Antibody variants against a Glutamicibacter glutaredoxin family protein

The starting design was an antibody Fv modelled against a glutaredoxin family protein from Glutamicibacter. All structures and effects described here are computed predictions, plausible but never checked by measurement.

Target: MSKLVTLYTKPGSCGQCTSTRRSLDGAKIPYQEIVVNPSDKQSIDELKLIAKKLGEPETMPYVMVLDLDTEDTDGWFGYRPDKIDALELEIAGMPGGQE

Starting design: VH: EVQLVESGGGLVQPGGSLRLSCAASGFTFSDYIMNWVRQAPGKGLEWVGEIDSTPYTITTHYAESVKGRFTISRDDSKNSLYLQMNSLKTEDTAVYYCAREDRYEEDDTIYLLGLDPWGQGTTVTVSS VL: DIVMTQTPLSLSVTPGQPASISCKSSQSLDSFEGSKDLNWVLQKPGQSPQRLIYEISNRASGVPDRFSGSGSGTDFTLKISRVEAEDVGVYYCMQTLDVKTFGQGTKLEIK

Folding the sequences together gives this model.
């Protein structure tokens, strides 16, 4: 498996976290979950910088995808079923489509 | 008719164990995060914990006061929520409610709308 | 855990008069995603708790428009513009930013 998926969630109520877990499970994409304490200013500031770098909204969860071959990190924020579908195809070795 | 009915309460000695059940009806149980909340006699509400699950992944959170002693589980095929309480203390004496975390879905996003409905409660008394 | 502090703890109100309940959190409830992680719950005498307000200011289904919620940061308020006899009970705020915690409750009585 050439991708490592890490899901950053919050300990409080998070509907998009719930949707993301369910979609990753349905796609059979293994992931590790890291719960980010909202009082952890260092981690929150890092998430803000990542969102800015990616041009993504500041929302939870953050999904990080590490390519183990290239060591490139990519990802998105919030519930993105289009991104999860594309990742599923990529892991299966099929050409990714956003249709 | 959305209903939640708790059961399994009773009298238990300190250090003992008890398992509570919550039977759900009138909604697709597997779509919802479920919560336990308790209320000691004459006191306010205290959140105990929550559980969300898929067939392959279970996510739970607990109040610090019950971590390591209480375990929340669910059986979606039986529309049932459970609370296993071990190493019970007199401070655990309370009415225990199950509560559904209400939701709606818009544009493939789930929005969580607080706890609704609540069950009628089941009483746990921990006394020597 | 985030501590929620309600004032007053008890409130006695003449029917038709307004009531106001304050809820303060031990830390800001402002979040990374801008979520509105403050709810109000009512427990009428002899009954189970029921949802009243979610996301700071949204009334649950069936809740009269005389109830309103507001606030931000650490300071939140529930207001009842004209108290009625059916409003008696204990009102709890609940934060959902970091797990869930309730305030200690405010008992509303009719005098």
């Amino acid at each position: 498996m050439s991708k490592l998926v890490t899901l950053y969630t919050k300990p409080g109520s998070c509907g998009q976290c719930t949707s993301t877990r369910r979609s990753l499970d349905g796609a059979k994409i293994p992931y590790q979950e890291i719960v980010v304490n909202p009082s952890d200013k260092q981690s929150i500031d890092e998430l803000k910088l990542i969102a800015k770098k990616l041009g993504e909204p500041e929302t939870m969860p953050y999904v990080m995808v590490l390519d183990l071959d290239t060591e490139d990190t990519d990802g998105w924020f919030g519930y993105r079923p289009d991104k999860i579908d594309a990742l599923e195809l990529e892991i299966a070795g099929m050409p990714g489509g956003q249709e | 008719e959305v209903q939640l009915v708790e059961s399994g309460g009773g009298l238990v000695q300190p250090g003992g164990s008890l398992r509570l059940s919550c039977a759900a009806s009138g909604f697709t149980f597997s779509d919802y995060i479920m919560n336990w909340v308790r209320q000691a006699p004459g006191k306010g509400l205290e959140w105990v914990g929550e559980i969300d699950s898929t067939p392959y992944t279970i996510t739970t959170h607990y109040a610090e006061s019950v971590k390591g002693r209480f375990t929340i589980s669910r059986d979606d095929s039986k529309n049932s929520l459970y609370l296993q309480m071990n190493s019970l203390k007199t401070e655990d004496t309370a009415v225990y409610y199950c509560a559904r975390e209400d939701r709606y879905e818009e544009d493939d996003t789930i929005y969580l709308l607080g706890l609704d409905p609540w069950g009628q409660g089941t009483t746990v008394t921990v006394s020597s | 855990d985030i501590v929620m502090t309600q004032t007053p703890l008890s409130l006695s109100v003449t029917p038709g008069q307004p009531a106001s309940i304050s809820c303060k959190s031990s830390q800001s409830l402002d979040s990374f995603e801008g979520s509105k992680d403050l709810n109000w719950v009512l427990q009428k005498p002899g009954q189970s708790p029921q949802r009243l307000i979610y996301e700071i200011s949204n009334r649950a289904s069936g809740v009269p428009d005389r109830f309103s919620g507001s606030g931000s940061g650490t300071d939140f308020t529930l207001k009842i513009s004209r108290v009625e006899a059916e409003d008696v009970g204990v009102y709890y705020c609940m934060q959902t930013l970091d797990v869930k915690t309730f305030g200690q409750g405010t008992k509303l009585e009719i005098k």

Binder residues are marked HC (heavy chain) or LC (light chain), and unmarked residues belong to the target. Numbering runs sequentially along each chain.

The first two HC loops met a target helix, where HC D52 formed a salt bridge with R22 and HC T54 and HC T57 hydrogen-bonded to D25. CDR-H3 lay along the stretch from S13 to S19. LC F32 nestled among residues including I44, M60 and F77, LC E33 and LC D37 paired with K10, and CDR-L3 rested against P11 and P38. Each candidate was built from, and compared with, the best design so far, called the reference.

1. Against the reference, HC R103G/L112D was predicted to leave a poorer binder. HC R103 had sat near the like-charged R22, and HC L112 against S13, C14 and G15. The candidate could not be placed reliably. Burying an aspartate may have outweighed any relief from repulsion, but neither mutation was tested alone.

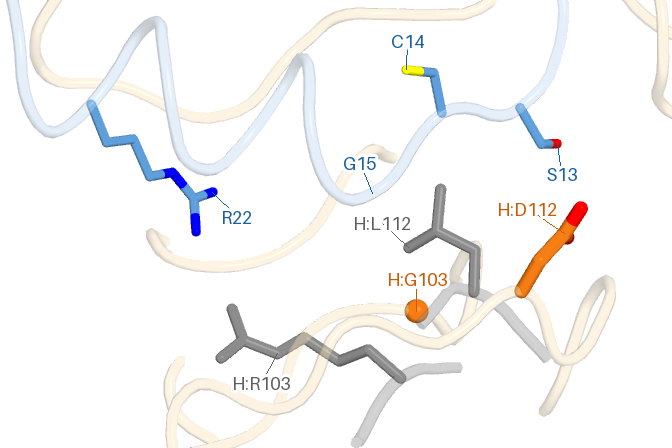
HC R103G/L112D overlaid on the reference pose near S13, C14, G15 and R22, with old side chains gray, new ones orange and target residues blue. These views use one predicted model apiece and draw its polar contacts as dashes; the discussion ignores those that don't recur across predictions.

2. HC T109V/L112P rendered the binder less potent in the prediction. HC T109 had touched Q16, beside the patch covered by HC L112, and no trustworthy binding arrangement emerged afterward. Proline restricts the backbone and might have distorted CDR-H3, though the valine could share the blame.

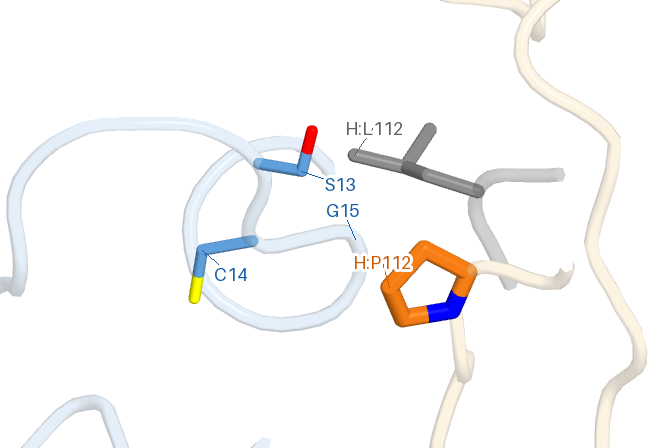
HC L112P beside S13, C14 and G15.

3. LC F32M likely tied with the reference on binding and was not kept. In CDR-L1, methionine retained the ring's contacts with K48, E58, T59 and F77 but lost I44, L47 and M60, while LC S35 lost its hydrogen bond to K10. A flexible hydrophobic side chain apparently sufficed here.

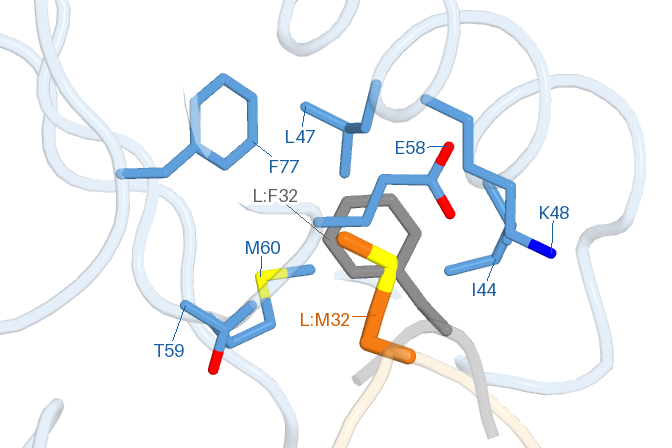
LC F32M among I44, L47, K48, M60 and F77.

4. Given LC F32Q, the candidate was expected to fall short of the reference in binding. Where phenylalanine had filled a partly hydrophobic patch, glutamine gave no dependable placement. Glutamine and methionine are similar in size, which suggests that polarity was the problem.

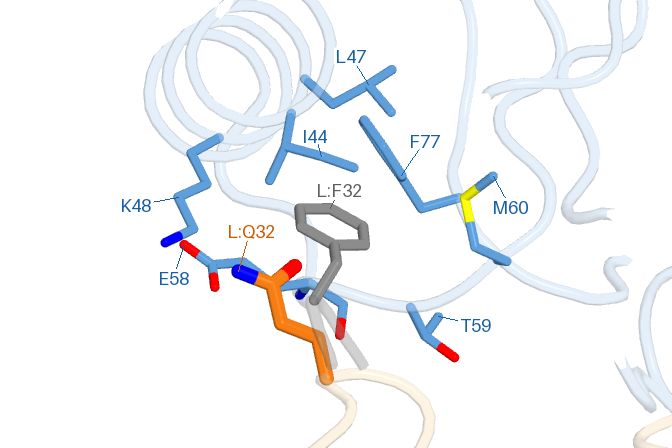
LC F32Q overlaid on the reference pose near I44, M60 and F77.

5. With HC T54I included, the binder was predicted to underperform the reference. This CDR-H2 threonine had touched R22 and hydrogen-bonded to D25, and the new complex was too uncertain to read. Isoleucine is larger and has no hydroxyl, so it probably suited that carboxylate poorly.

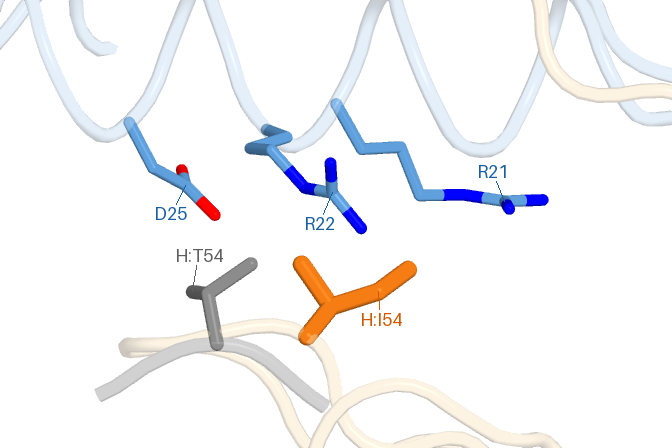
HC T54I beside R21, R22 and D25.

6. HC D108G was predicted to make a better binder, and this candidate became the reference. The CDR-H3 aspartate had leaned against Y79, whereas glycine hydrogen-bonded to S19 through its backbone. Glycine allows backbone angles that other residues disfavor, which may have let the loop settle against the helix.

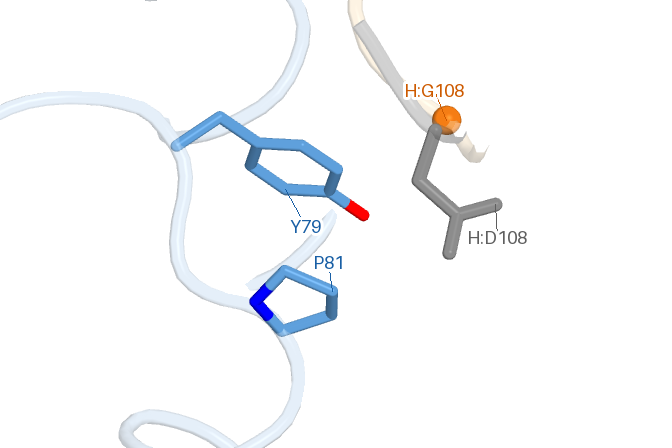
HC D108G with Y79 and P81.

7. LC D98L lowered the binder's modelled potency. In CDR-L3, leucine kept the aspartate's contacts with P11 and P38 and added N37, while LC Q27 gained a hydrogen bond to S39. These gains do not explain the result, a reminder that more contacts need not mean a better design.

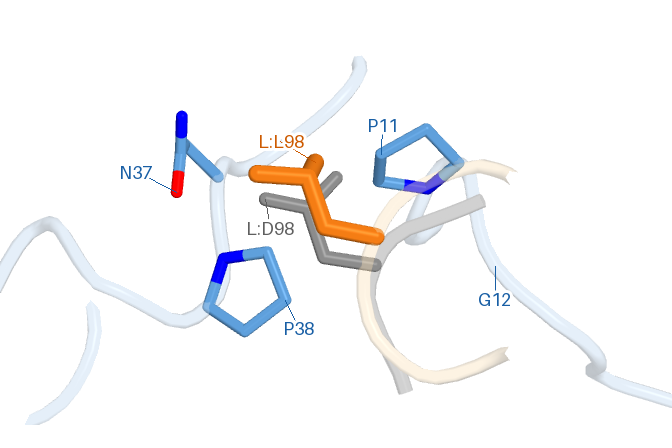
LC D98L beside P11, G12, N37 and P38.

8. Against the reference, HC E101D likely lost on binding. The CDR-H3 glutamate had hydrogen-bonded to S13, but aspartate made no consistent contact. It carries the same charge on a chain one carbon shorter, so reach seems to have mattered.

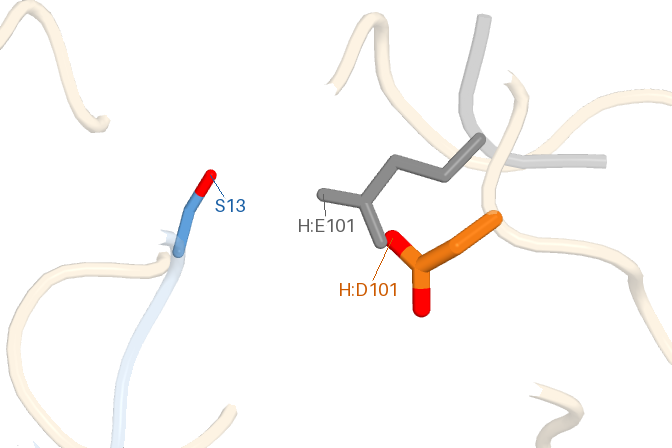
HC E101D with S13.

9. Given LC L97K, binding was expected to fall below that of the reference. In the current reference, this CDR-L3 leucine touched P38 and made a backbone hydrogen bond to K10. Lysine kept only the P38 contact, perhaps because its positive charge sat uneasily near K10.

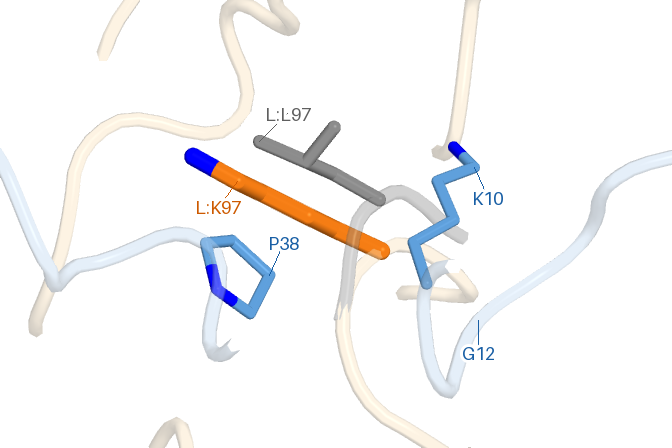
LC L97K near K10, G12 and P38.

10. As long as it carried LC T96A, the binder was predicted to trail the reference. The threonine's backbone hydrogen bond to K10 dwindled to a glancing contact, and LC V99 lost its backbone bond with P11, although LC E33 gained a bond to the M60 backbone. The threonine side chain may have helped hold CDR-L3 in shape.

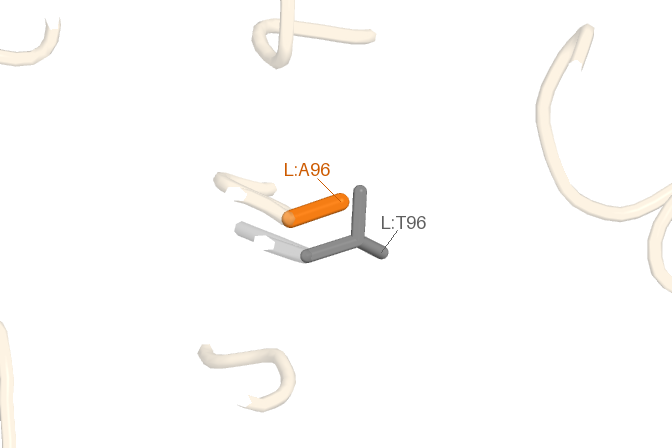
LC T96A, with no target residue close enough to draw.

11. HC I110L was predicted to leave a far poorer binder. Both isomers touched G15 and T18, but with leucine the backbone bond from HC G108 to S19 disappeared. Moving the side chain's branch point may have shifted CDR-H3, although the visible change was small for so large a drop.

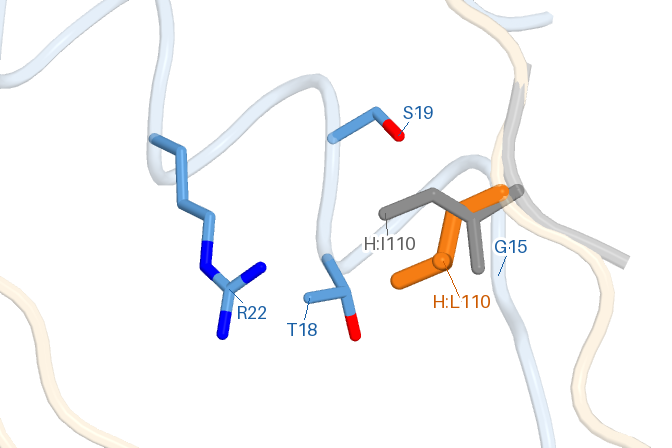
HC I110L beside G15, T18, S19 and R22.

12. HC E50Q/T109I rendered the binder far less potent in the model. HC E50 in CDR-H2 had lain against G12 and S13 and hydrogen-bonded to the S13 backbone, while HC T109 had touched Q16. No reliable complex emerged. Neutralizing the glutamate could have weakened that bond, but the two effects could not be separated.

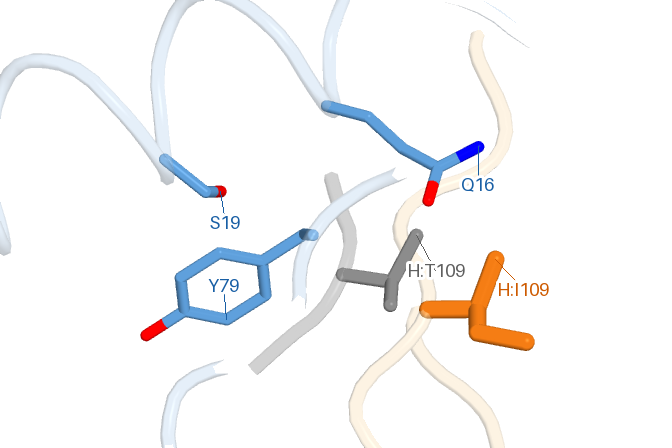
HC T109I near Q16, S19 and Y79.

13. Against the reference, HC G108T/LC L97P likely lost heavily on binding. The original residues had made backbone hydrogen bonds to S19 and K10, respectively, and the candidate's position was unresolved. Threonine is less flexible than glycine and proline lacks an amide hydrogen, so either could have upset its loop.

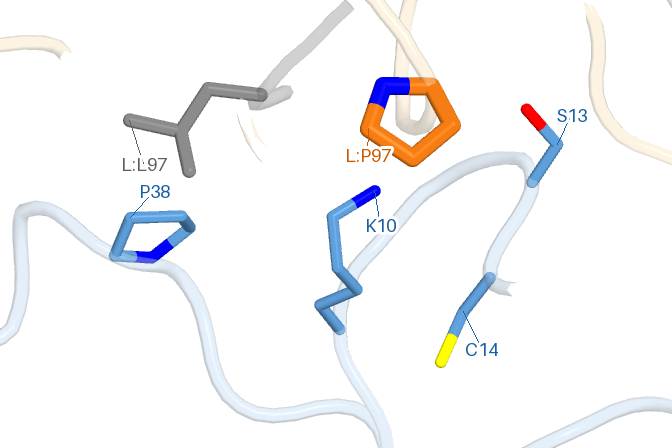
LC L97P overlaid on the reference pose near K10, S13, C14 and P38.

14. Given HC T109N/LC D98S, the candidate was expected to surpass the reference in binding, and both mutations were carried forward. HC N109 met Y79 where threonine had met Q16, and LC S98 kept P38 but let go of P11. Small, neutral polar residues may suit these spots, though neither mutation can be credited alone.

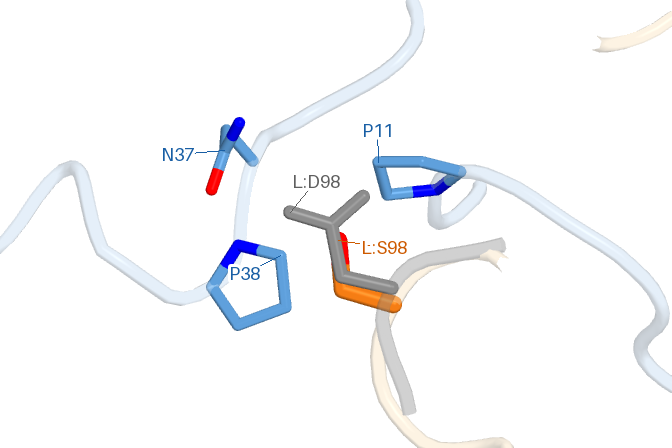
LC D98S with P11, N37 and P38.

15. With LC T96Q included, the binder was predicted to underperform the new reference. The backbone bond to K10 survived, but framework residue HC H61 lost contact with P11. Since both a smaller and a larger replacement fared worse, threonine's particular shape may have mattered.

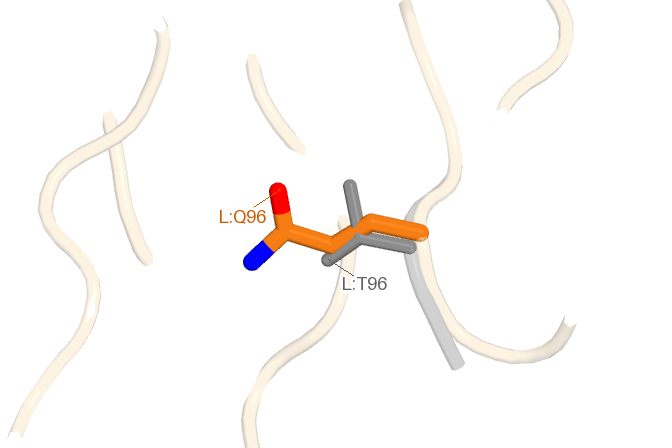
LC T96Q, with no target residue within drawing distance.

16. LC F32K was predicted to leave a much poorer binder than the reference. The ring had still occupied the patch around I44, M60 and F77, whereas the lysine candidate found no credible placement. A charge among hydrophobic residues and near K48 was probably costly, consistent with the methionine and glutamine results.

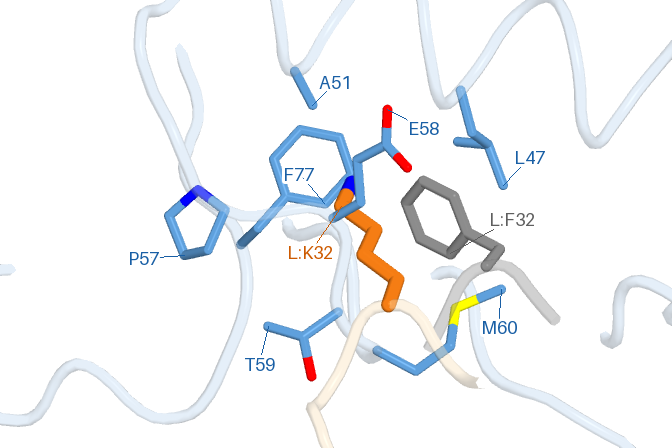
LC F32K overlaid on the reference pose near L47, E58, M60 and F77.

17. HC D31M reduced the binder's computed potency. The CDR-H1 aspartate had hydrogen-bonded to R22 through its backbone, while methionine only grazed that arginine. The negative charge may have helped keep R22 in position.

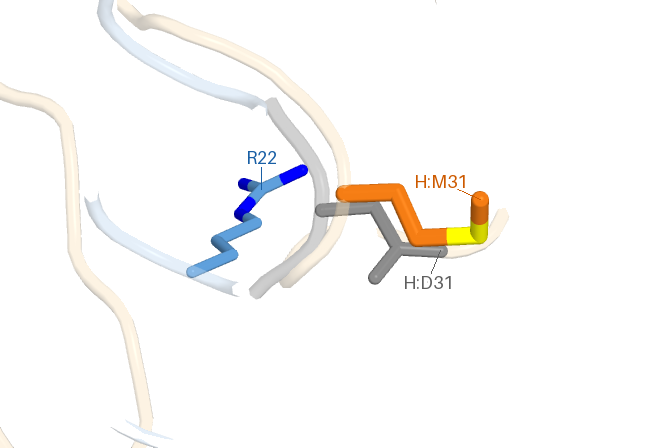
HC D31M beside R22.

18. Against the reference, LC S31V likely won on binding by a wide margin, and it was kept. The CDR-L1 serine had made no lasting contact, but valine rested against I44 and formed a backbone hydrogen bond to K48. LC Q27 gained contact and a hydrogen bond with S39, and LC F32 traded L47, K48 and E58 for K10. The added hydrophobic contact may have reseated the whole loop.

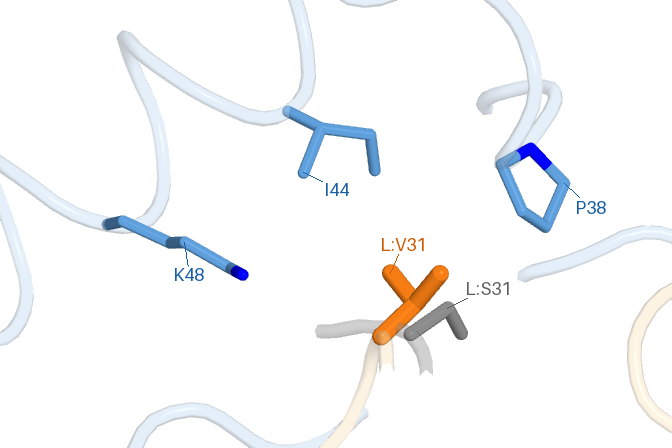
LC S31V near P38, I44 and K48.

The best design overall was candidate 18, carrying HC D108G/T109N and LC S31V/D98S. It was predicted to bind far better than the start, with a confidently modelled interface.

Final design: VH: EVQLVESGGGLVQPGGSLRLSCAASGFTFSDYIMNWVRQAPGKGLEWVGEIDSTPYTITTHYAESVKGRFTISRDDSKNSLYLQMNSLKTEDTAVYYCAREDRYEEDGNIYLLGLDPWGQGTTVTVSS VL: DIVMTQTPLSLSVTPGQPASISCKSSQSLDVFEGSKDLNWVLQKPGQSPQRLIYEISNRASGVPDRFSGSGSGTDFTLKISRVEAEDVGVYYCMQTLSVKTFGQGTKLEIK

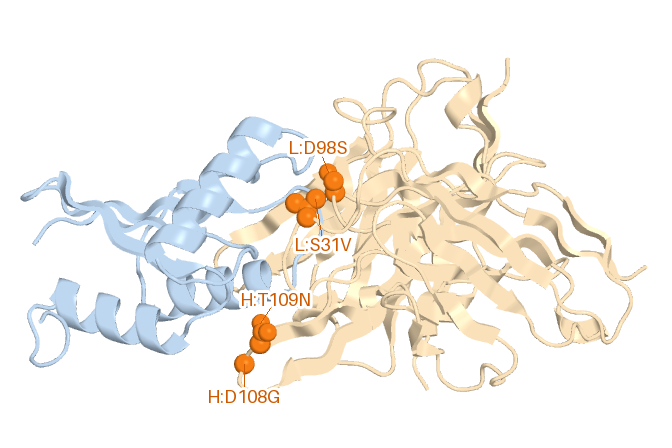
The final complex, with the target pale blue, the binder pale orange and side chains that differ from the start as orange spheres.

Against this target, the predictions favored hydrophobic side chains facing the I44 and M60 patch: valine at LC 31 and phenylalanine at LC 32, where methionine was tolerated but glutamine and lysine were not. Around R22 and D25, they favored keeping HC D31 and the hydroxyl of HC T54. HC D52 and HC T57 also bonded there but were never varied.

From S13 to S19, they favored precise geometry, with a long acidic side chain at HC 101, glycine at HC 108 and isoleucine at HC 110. HC E50 and HC L112 also carried this region, though they were tested only in double mutants. Near K10, P11 and P38, they favored LC T96 and LC L97, with serine at LC 98 supported only alongside HC N109.

The predictions argued against leucine at LC 98 and, more tentatively, against new prolines in the contact loops. They also disfavored two seemingly conservative swaps, HC E101D and HC I110L, suggesting that side-chain length and branching matter here even when the chemistry is preserved.